Designing a minibinder against an HK97 gp10 family phage protein

Let's begin with a phenylalanine. It sits on a loop of our target, an HK97 gp10 family phage protein from Alcaligenaceae, and several side chains of a 64-residue minibinder gather around its ring. Everything I say about structure and binding comes from computational prediction, and none of it from measurement.

Here is the target: MAGWSKKPTMFIKAIEGDLSKKRNSVAVDMLQGVITSAPVQDGVFKANNRVSIDGPDLTQDMNEQDKNGSETLRKGVAVINANNEPFSEVFIQNNLPYAEALENGHSSQAPHGVYGVTFDAVAEKHK

And here is the starting binder: QASRSLQKVRAIRVLGLEIKAFLQEIPKKMSPEEEKEFVEEVAKGKAERRRLFEELIEKLEEEQ

Predicted complex (target, then binder):
């Protein structure tokens, strides 16, 4: 006979599922924010927001273009939501040569950057 | 062997336990060895979060 009263495995799995869903919801909001906070005409920046699990994605491609960022969002959301491991990390980053300059306010459309303002807004939303 | 620039980008890292996230500067380029070490540290953090969660659950069950 299994340890029935000591086996909260189904309850624990439900908690793990909830943690995964909450992490994924935050990550989706972060991705959406860095896409929508980018300069309007910068489809290359929008396309280069990389999403990866449990490690960084150091790739970049100046030839990628995503005018409104919708394909980038769709692909990143698929990566995020495929991950049901609650203790995993989601990485979001943009490795374009000019990403640091943009983050430091060198565009009037993002005077305070893209990643920092997104982080602050989403973190506040999910307190 | 080319010298490496430690150019950096900001990355958002989102953790599952305790809805936690942080903004971090990450090098744009890593050697294979540096990337392996980075990923190993990420894996250690993941394992630590799992251990802490399991310890918390066990403690709560003992108190009931």
């Amino acid at each position: 006979m299994a340890g029935w009263s000591k086996k909260p495995t189904m309850f624990i799995k439900a908690i793990e599922g909830d943690l995964s869903k909450k992490r994924n919801s935050v990550a989706v909001d972060m991705l959406q924010g860095v896409i929508t906070s980018a300069p309007v005409q910068d489809g290359v920046f929008k396309a280069n927001n990389r999403v990866s699990i449990d490690g960084p994605d150091l790739t970049q491609d100046m030839n990628e273009q995503d005018k409104n960022g919708s394909e980038t969002l769709r692909k990143g959301v698929a990566v995020i939501n495929a991950n049901n491991e609650p203790f995993s990390e989601v990485f979001i980053q943009n490795n374009l040569p000019y990403a640091e300059a943009l983050e430091n306010g060198h565009s009037s459309q993002a005077p305070h950057g893209v990643y920092g303002v997104t982080f602050d807004a989403v973190a506040e939303k999910h307190k | 062997q080319a010298s490496r620039s430690l150019q950096k980008v900001r990355a958002i890292r989102v953790l599952g336990l305790e809805i936690k996230a942080f903004l971090q500067e990450i090098p744009k380029k890593m050697s294979p060895e540096e990337e392996k070490e980075f990923v190993e540290e990420v894996a250690k953090g993941k394992a630590e979060r799992r251990r802490l969660f399991e310890e918390l659950i066990e403690k709560l069950e003992e108190e009931q």

That phenylalanine is the target's Phe87. The binder's helix lies across it and reaches along to the target's Pro56. Meanwhile, the binder's first strand makes backbone hydrogen bonds with the target's Val90 and Ile92, and its second strand rests against the target's Tyr115 and Phe119. A script chooses the mutations, and each variant is compared with its parent, the best design so far.

1. Variant F53K brings a large loss of predicted affinity. In the parent, the binder's helical Phe53 nestles among the target's Ile12, Ile15, Glu16, Leu19 and Phe87. Lysine forms a salt bridge with Glu16 and still meets Phe87, but leaves the aliphatic side chains. A flexible, charged chain seems a poor substitute for the ring, even with an acid to pair with.

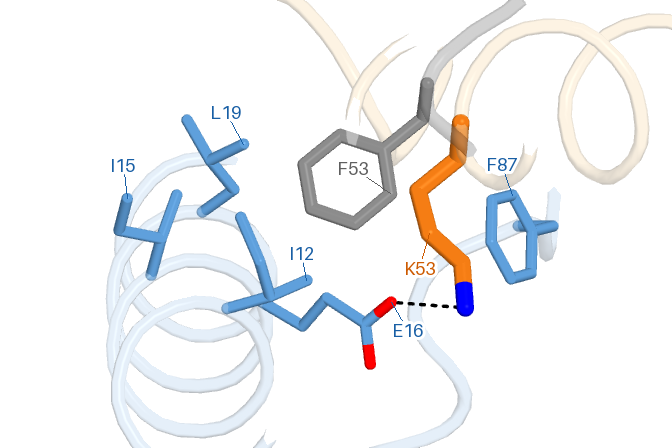
F53K beside the target's Ile12, Ile15, Glu16, Leu19 and Phe87, with the old side chain gray, the new one orange and target residues blue. Dashes in these pictures mark polar contacts in a single prediction; a bond that most other predictions lack is treated as absent in the text.

2. With V14E, K28G and F53H in place, the binder is predicted to fall far short of the parent. No reliable bound arrangement emerges. In the parent, the binder's Val14 tucks against the target's Arg23, Val26 and Ala27, its Lys28 hydrogen bonds to the backbone of the target's Leu96 and Pro97, and its Phe53 sits by Phe87. Each mutation disturbs a contact point, so we can't divide the blame.

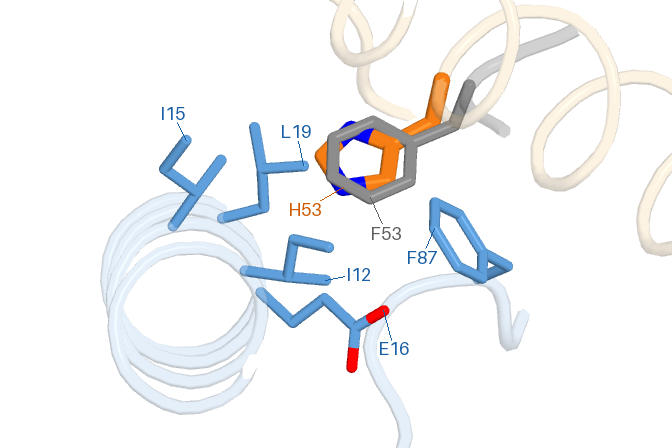
F53H with the target's Ile12, Ile15, Glu16, Leu19 and Phe87.

3. Now, when it comes to V14Q, modelled binding gets worse. Valine on the binder's first strand offers a compact, nonpolar side chain and a backbone hydrogen bond to the target's Val90. Glutamine finds no lasting partner. The binder shifts, its Arg10 leaving the target's Glu103 and its Ile12 leaving the target's Met30. I infer that a longer, polar chain fits this spot badly.

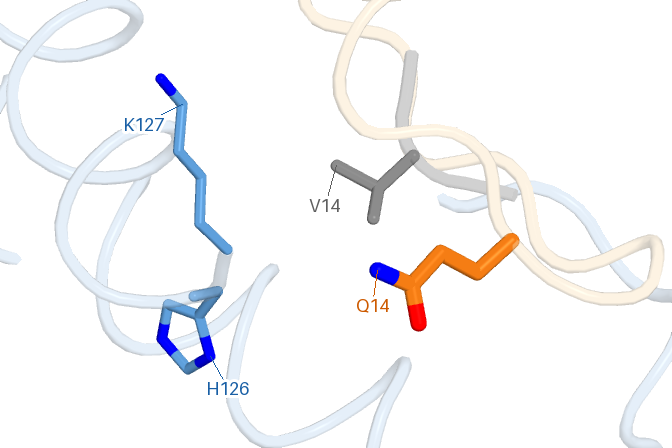
V14Q with the target's His126 and Lys127, the old binder laid onto the new pose.

4. The predicted consequence of F53L is weakened binding. Leucine keeps the target's Ile15 and Phe87, but loses its Ile12, Glu16 and Leu19. So being hydrophobic is apparently not enough at this helix position, and the flat shape of a ring may matter.

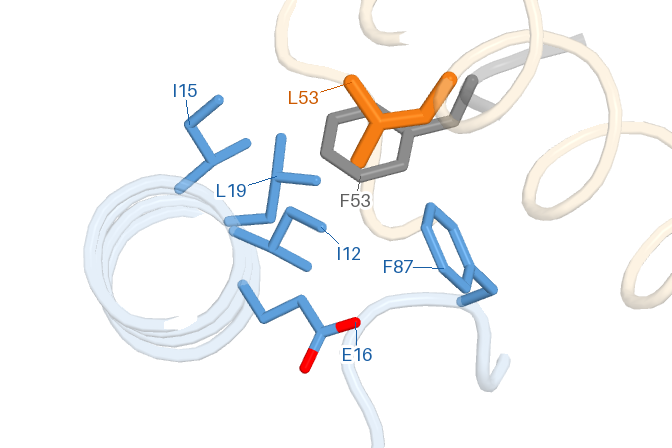
F53L with the target's Ile12, Ile15, Glu16, Leu19 and Phe87.

5. Under A11T, computed binding is essentially unaffected. Alanine on the binder's first strand only grazes the target's Ile92 and Gln93, while threonine settles against Gln93. Threonine generally suits strands, but the added contact brings no clear benefit, and we keep the parent.

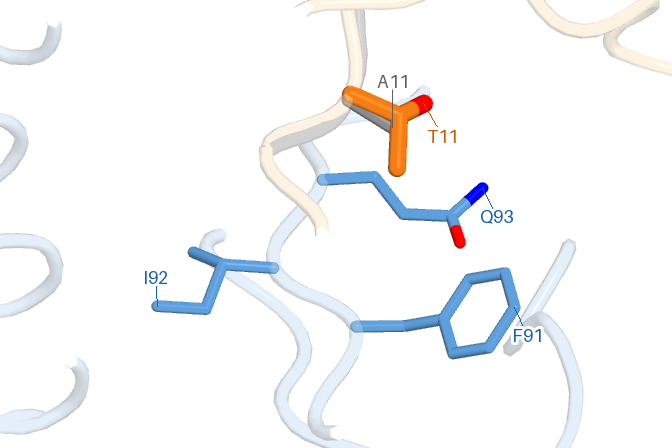
A11T with the target's Phe91, Ile92 and Gln93.

6. The L17R, F38E and R49I variant's predicted grip is far looser than before, and the model cannot place it with confidence. Consider what the parent has. Its loop residue Leu17 brushes the target's Leu19, Pro86 and Phe87. On its helix, Phe38 covers the target's Pro56 and Phe91, while Arg49 hydrogen bonds to the Phe87 backbone and pairs with the target's Glu89. Adding charge at nonpolar spots could hurt, as could removing the arginine.

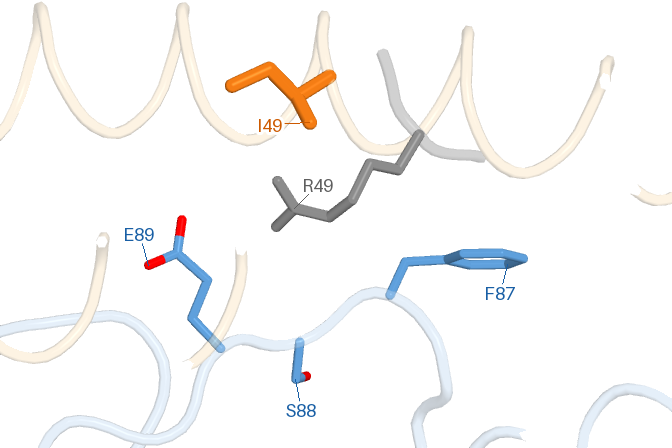
R49I with the target's Phe87, Ser88 and Glu89, the variant laid onto the earlier design's pose.

7. Variant F22Y leaves predicted affinity about level. On the binder's second strand, either ring merely skims the target's Phe119, and the added hydroxyl finds no partner on the target. The binder's Val42 loses contact with the target's Glu89 at no evident cost. The parent stays.

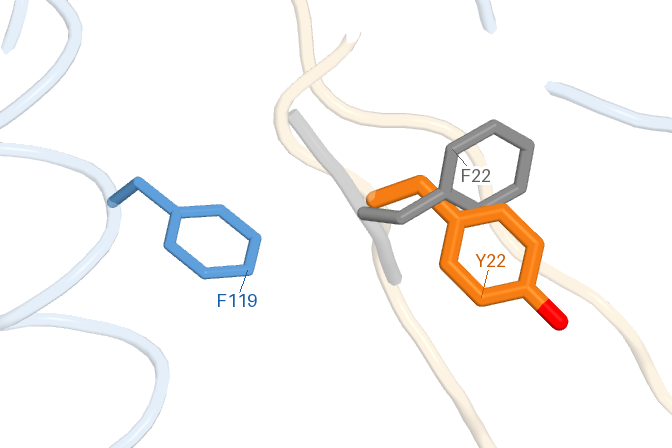
F22Y with the target's Phe119.

8. With L23M in place, the binder appears to match the parent in the prediction. Methionine on the second strand preserves leucine's contacts with the target's Tyr115 and Phe119 and also reaches Gly116. The target's Glu100 gains a salt bridge with the binder's Arg10, but also comes near the binder's like-charged Glu25. Those effects may cancel, and we retain leucine.

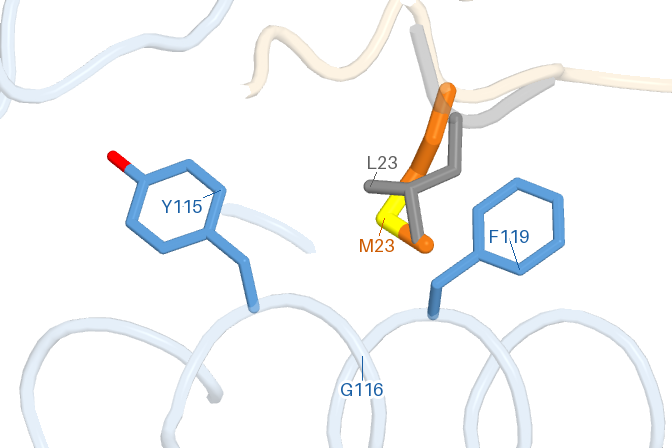
L23M with the target's Tyr115, Gly116 and Phe119.

9. When it comes to F22M, predicted binding gets worse. The binder settles differently, with methionine lightly touching the target's Val90, Phe91 and Ile92 instead of Phe119. The binder's Arg10 loses the target's Glu103, and its Ile12 loses the target's Met30. Since tyrosine is tolerated here, a ring may help hold the binder's strands in shape, though the contacts alone don't establish that.

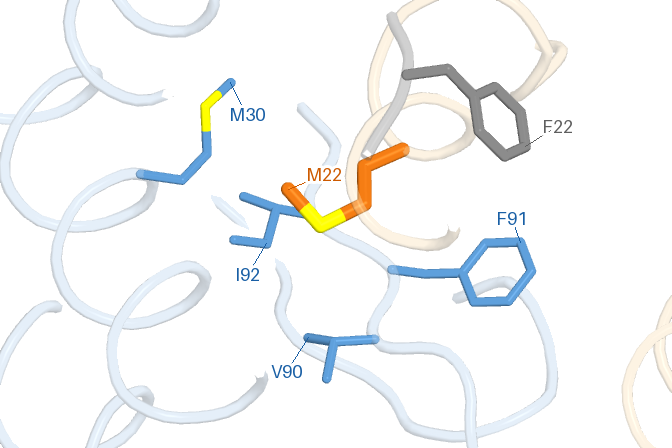
F22M with the target's Met30, Val90, Phe91 and Ile92, the old binder laid onto the new pose.

10. The consequence of I19V is preserved binding, as modelled. Both isoleucine and valine in this binder loop lean on the target's Lys22. The extra carbon seems dispensable, but removing it earns nothing, so the parent stands.

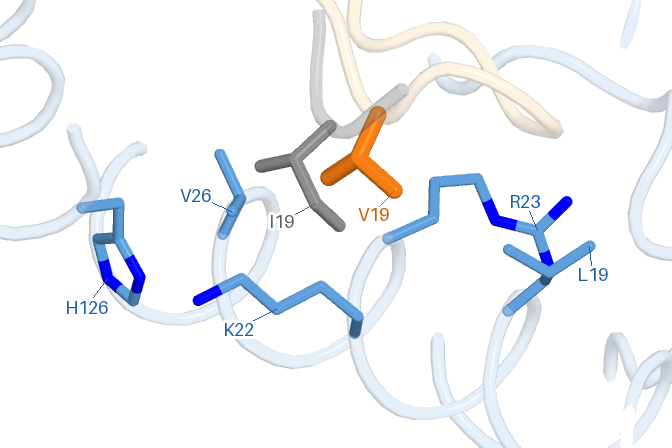
I19V with the target's Leu19, Lys22, Arg23, Val26 and His126.

11. Under F53H alone, predicted binding is about the same. Histidine gives up the target's Ile12, Ile15 and Leu19, but keeps a flat ring against Phe87 and hydrogen bonds to the target's Glu16. That combination may compensate. It also turns our suspicion in variant 2 toward V14E and K28G. We keep phenylalanine.

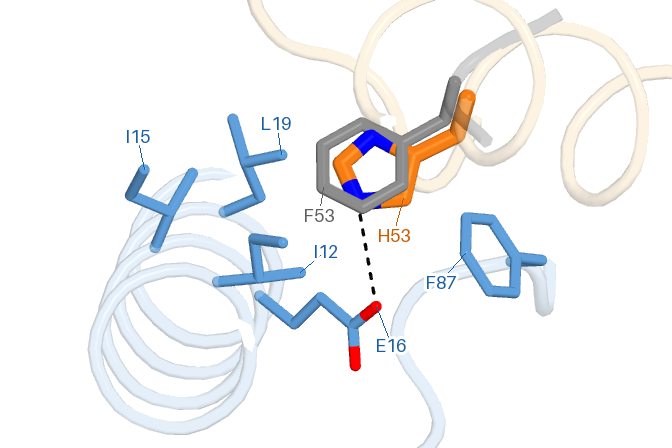
F53H with the target's Ile12, Ile15, Glu16, Leu19 and Phe87.

12. The R13Q, F22T and K46F variant's computed grip is much looser than before, with no trustworthy complex to inspect. In the parent, the binder's strand residue Arg13 pairs with the target's Glu89, and its helix residue Lys46 with the target's Asp54. Both positive charges go, along with the ring at binder position 22. Any of these losses could contribute.

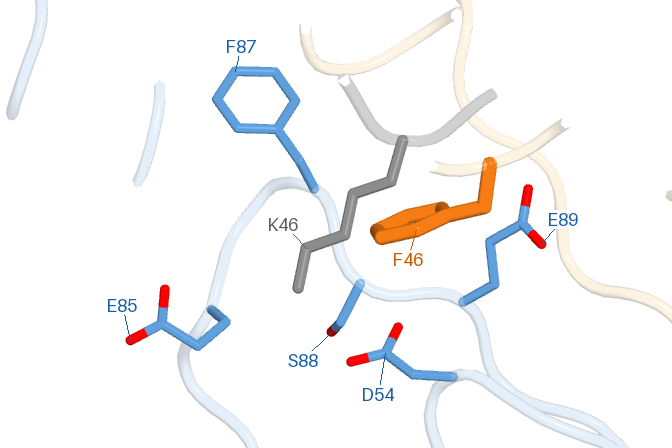
K46F with the target's Asp54, Glu85, Phe87, Ser88 and Glu89.

13. Variant F53Q gives a loss of predicted affinity. Of phenylalanine's partners on the target, glutamine retains only Phe87. The binder's Leu17 gains contact with the target's Leu19 and Phe87, while its Leu23 loses Tyr115. Lysine, leucine and glutamine all fall short where histidine holds level, which suggests that position 53 prefers an aromatic ring.

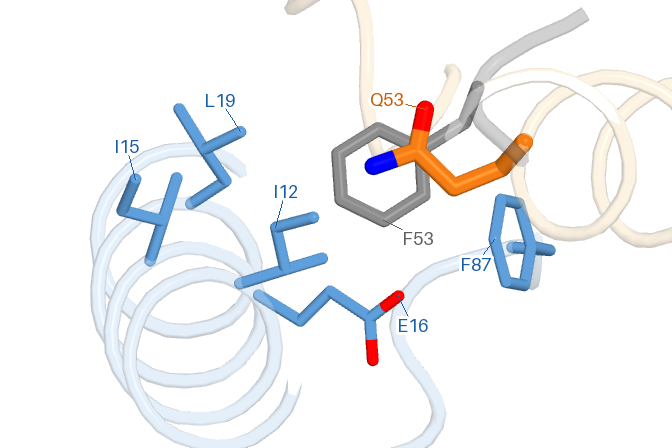
F53Q with the target's Ile12, Ile15, Glu16, Leu19 and Phe87.

14. With E35Y in place, the binder is predicted to outbind the parent. Glutamate on the binder's helix hardly reaches the target's Pro56 and Leu58. Tyrosine lies against both and hydrogen bonds to the Pro56 backbone. A ring with a polar tip plausibly suits this loop, where nonpolar side chains adjoin an available backbone group. Elsewhere, the binder's Leu17 gains the target's Phe87 and its Val42 loses Glu89. This becomes our parent.

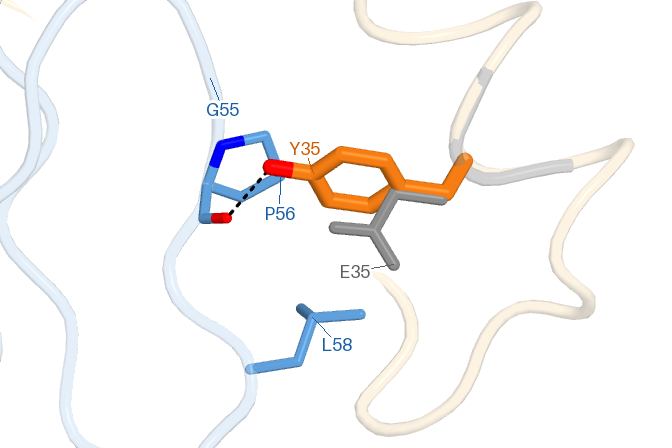
E35Y with the target's Gly55, Pro56 and Leu58.

15. Now, when it comes to L15K, modelled binding gets much worse. The parent's Leu15, in the loop after the first strand, rests against the target's Glu89. You might expect lysine to welcome an acid, yet no dependable pose results. Repulsion from the target's nearby Arg23 is conceivable, but the contacts don't explain the size of the drop.

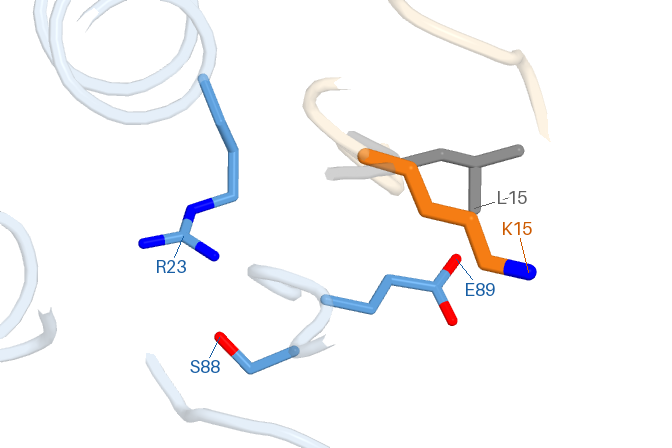
L15K with the target's Arg23, Ser88 and Glu89.

16. The expected consequence of R10K, L17F and K29E is strengthened binding. On the binder's first strand, Lys10 still touches the target's Glu103, though without arginine's salt bridge. In the loops, Phe17 adds the target's Leu19 to leucine's contact with Phe87, and Glu29 gives up lysine's faint contact with Leu58. The larger nonpolar surface at position 17 is a tempting explanation, but nothing isolates it. We carry all three forward.

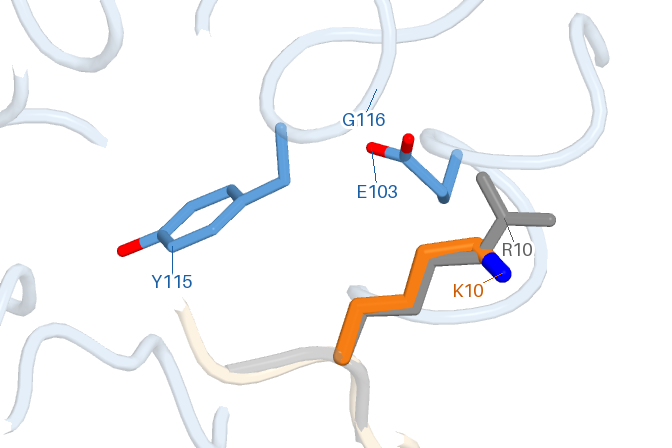
R10K with the target's Glu103, Tyr115 and Gly116.

17. Under A11P, L15V and F17I, predicted binding is worse. The binder's Pro11 makes firmer contact than alanine, meeting the target's Phe91 and Gln93, and its Val15 keeps Glu89. But Ile17 holds Phe87 without the target's Leu19, and the binder's Lys10 slips off Glu103. Proline may distort the strand, or the missing ring may matter; we can't separate them.

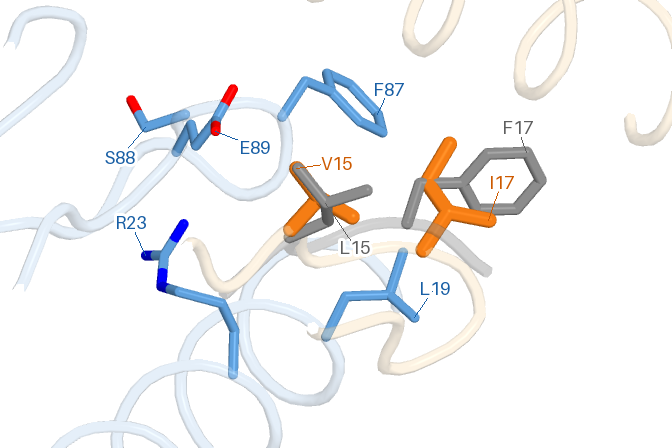
F17I and L15V with the target's Leu19, Arg23, Phe87, Ser88 and Glu89.

18. The K46R variant's predicted grip is tighter than before. Like lysine, arginine on the binder's helix forms a salt bridge with the target's Asp54 and lies along Glu85, Phe87 and Ser88. Elsewhere, the binder's Ile26 gains the target's Pro56, and its Arg50 gains a salt bridge with Glu16. Arginine's broad charged group may suit this acidic patch, although its own partners are unchanged. We keep it.

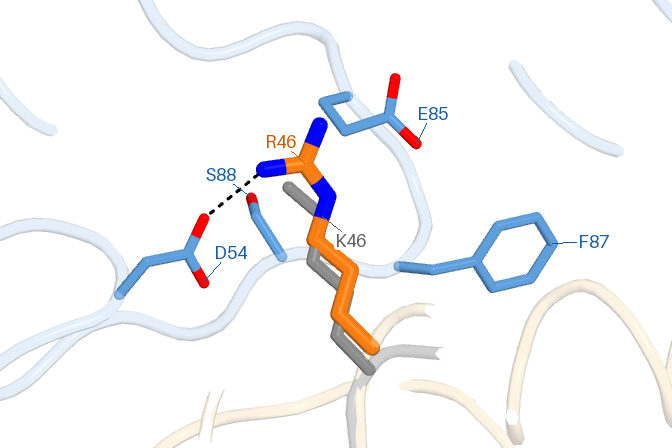
K46R with the target's Asp54, Glu85, Phe87 and Ser88.

That brings us to the best design overall, which carries R10K, L17F, K29E, E35Y and K46R. Its modelled interface is confident, and it is predicted to bind far better than the starting design.

Here is its sequence: QASRSLQKVKAIRVLGFEIKAFLQEIPKEMSPEEYKEFVEEVAKGRAERRRLFEELIEKLEEEQ

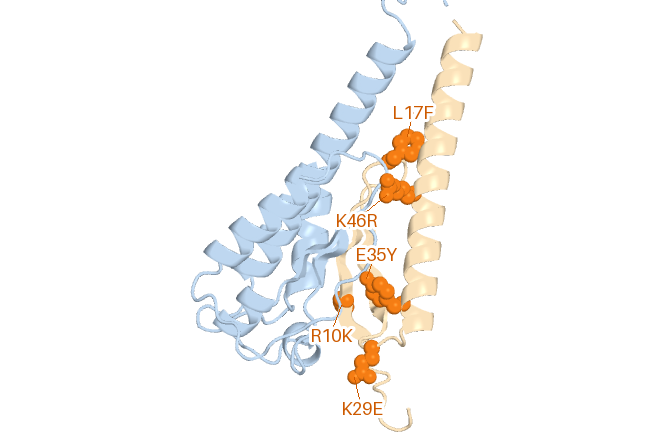
The whole final complex, with the target pale blue, the binder pale orange and the side chains that differ from the start as orange spheres.

So what does this target want? Around its Phe87, the predictions favor an aromatic ring at binder position 53, and the best design adds another at 17, though that one comes as part of a group. At the target's Pro56 they favor tyrosine at binder position 35, alongside the binder's Phe38. Along the target's strand, the favored design preserves the backbone pairing of binder Ile12 and Val14, with nonpolar side chains on both, and it sets binder Ala21 and Leu23 against the target's Phe119.

The target's acids are met by positive charges: preferably arginine at binder position 46 for Asp54, with Arg13 for Glu89, Arg50 for Glu16 and Glu85, and Lys10 for Glu103, a salt bridge that returns in the final model. Binder positions 11, 19 and 23 tolerate the conservative changes tried. The predictions argue against a long polar chain at binder position 14, lysine at 15, and giving up the ring at 22 or 53, even where the replacement offers a new salt bridge.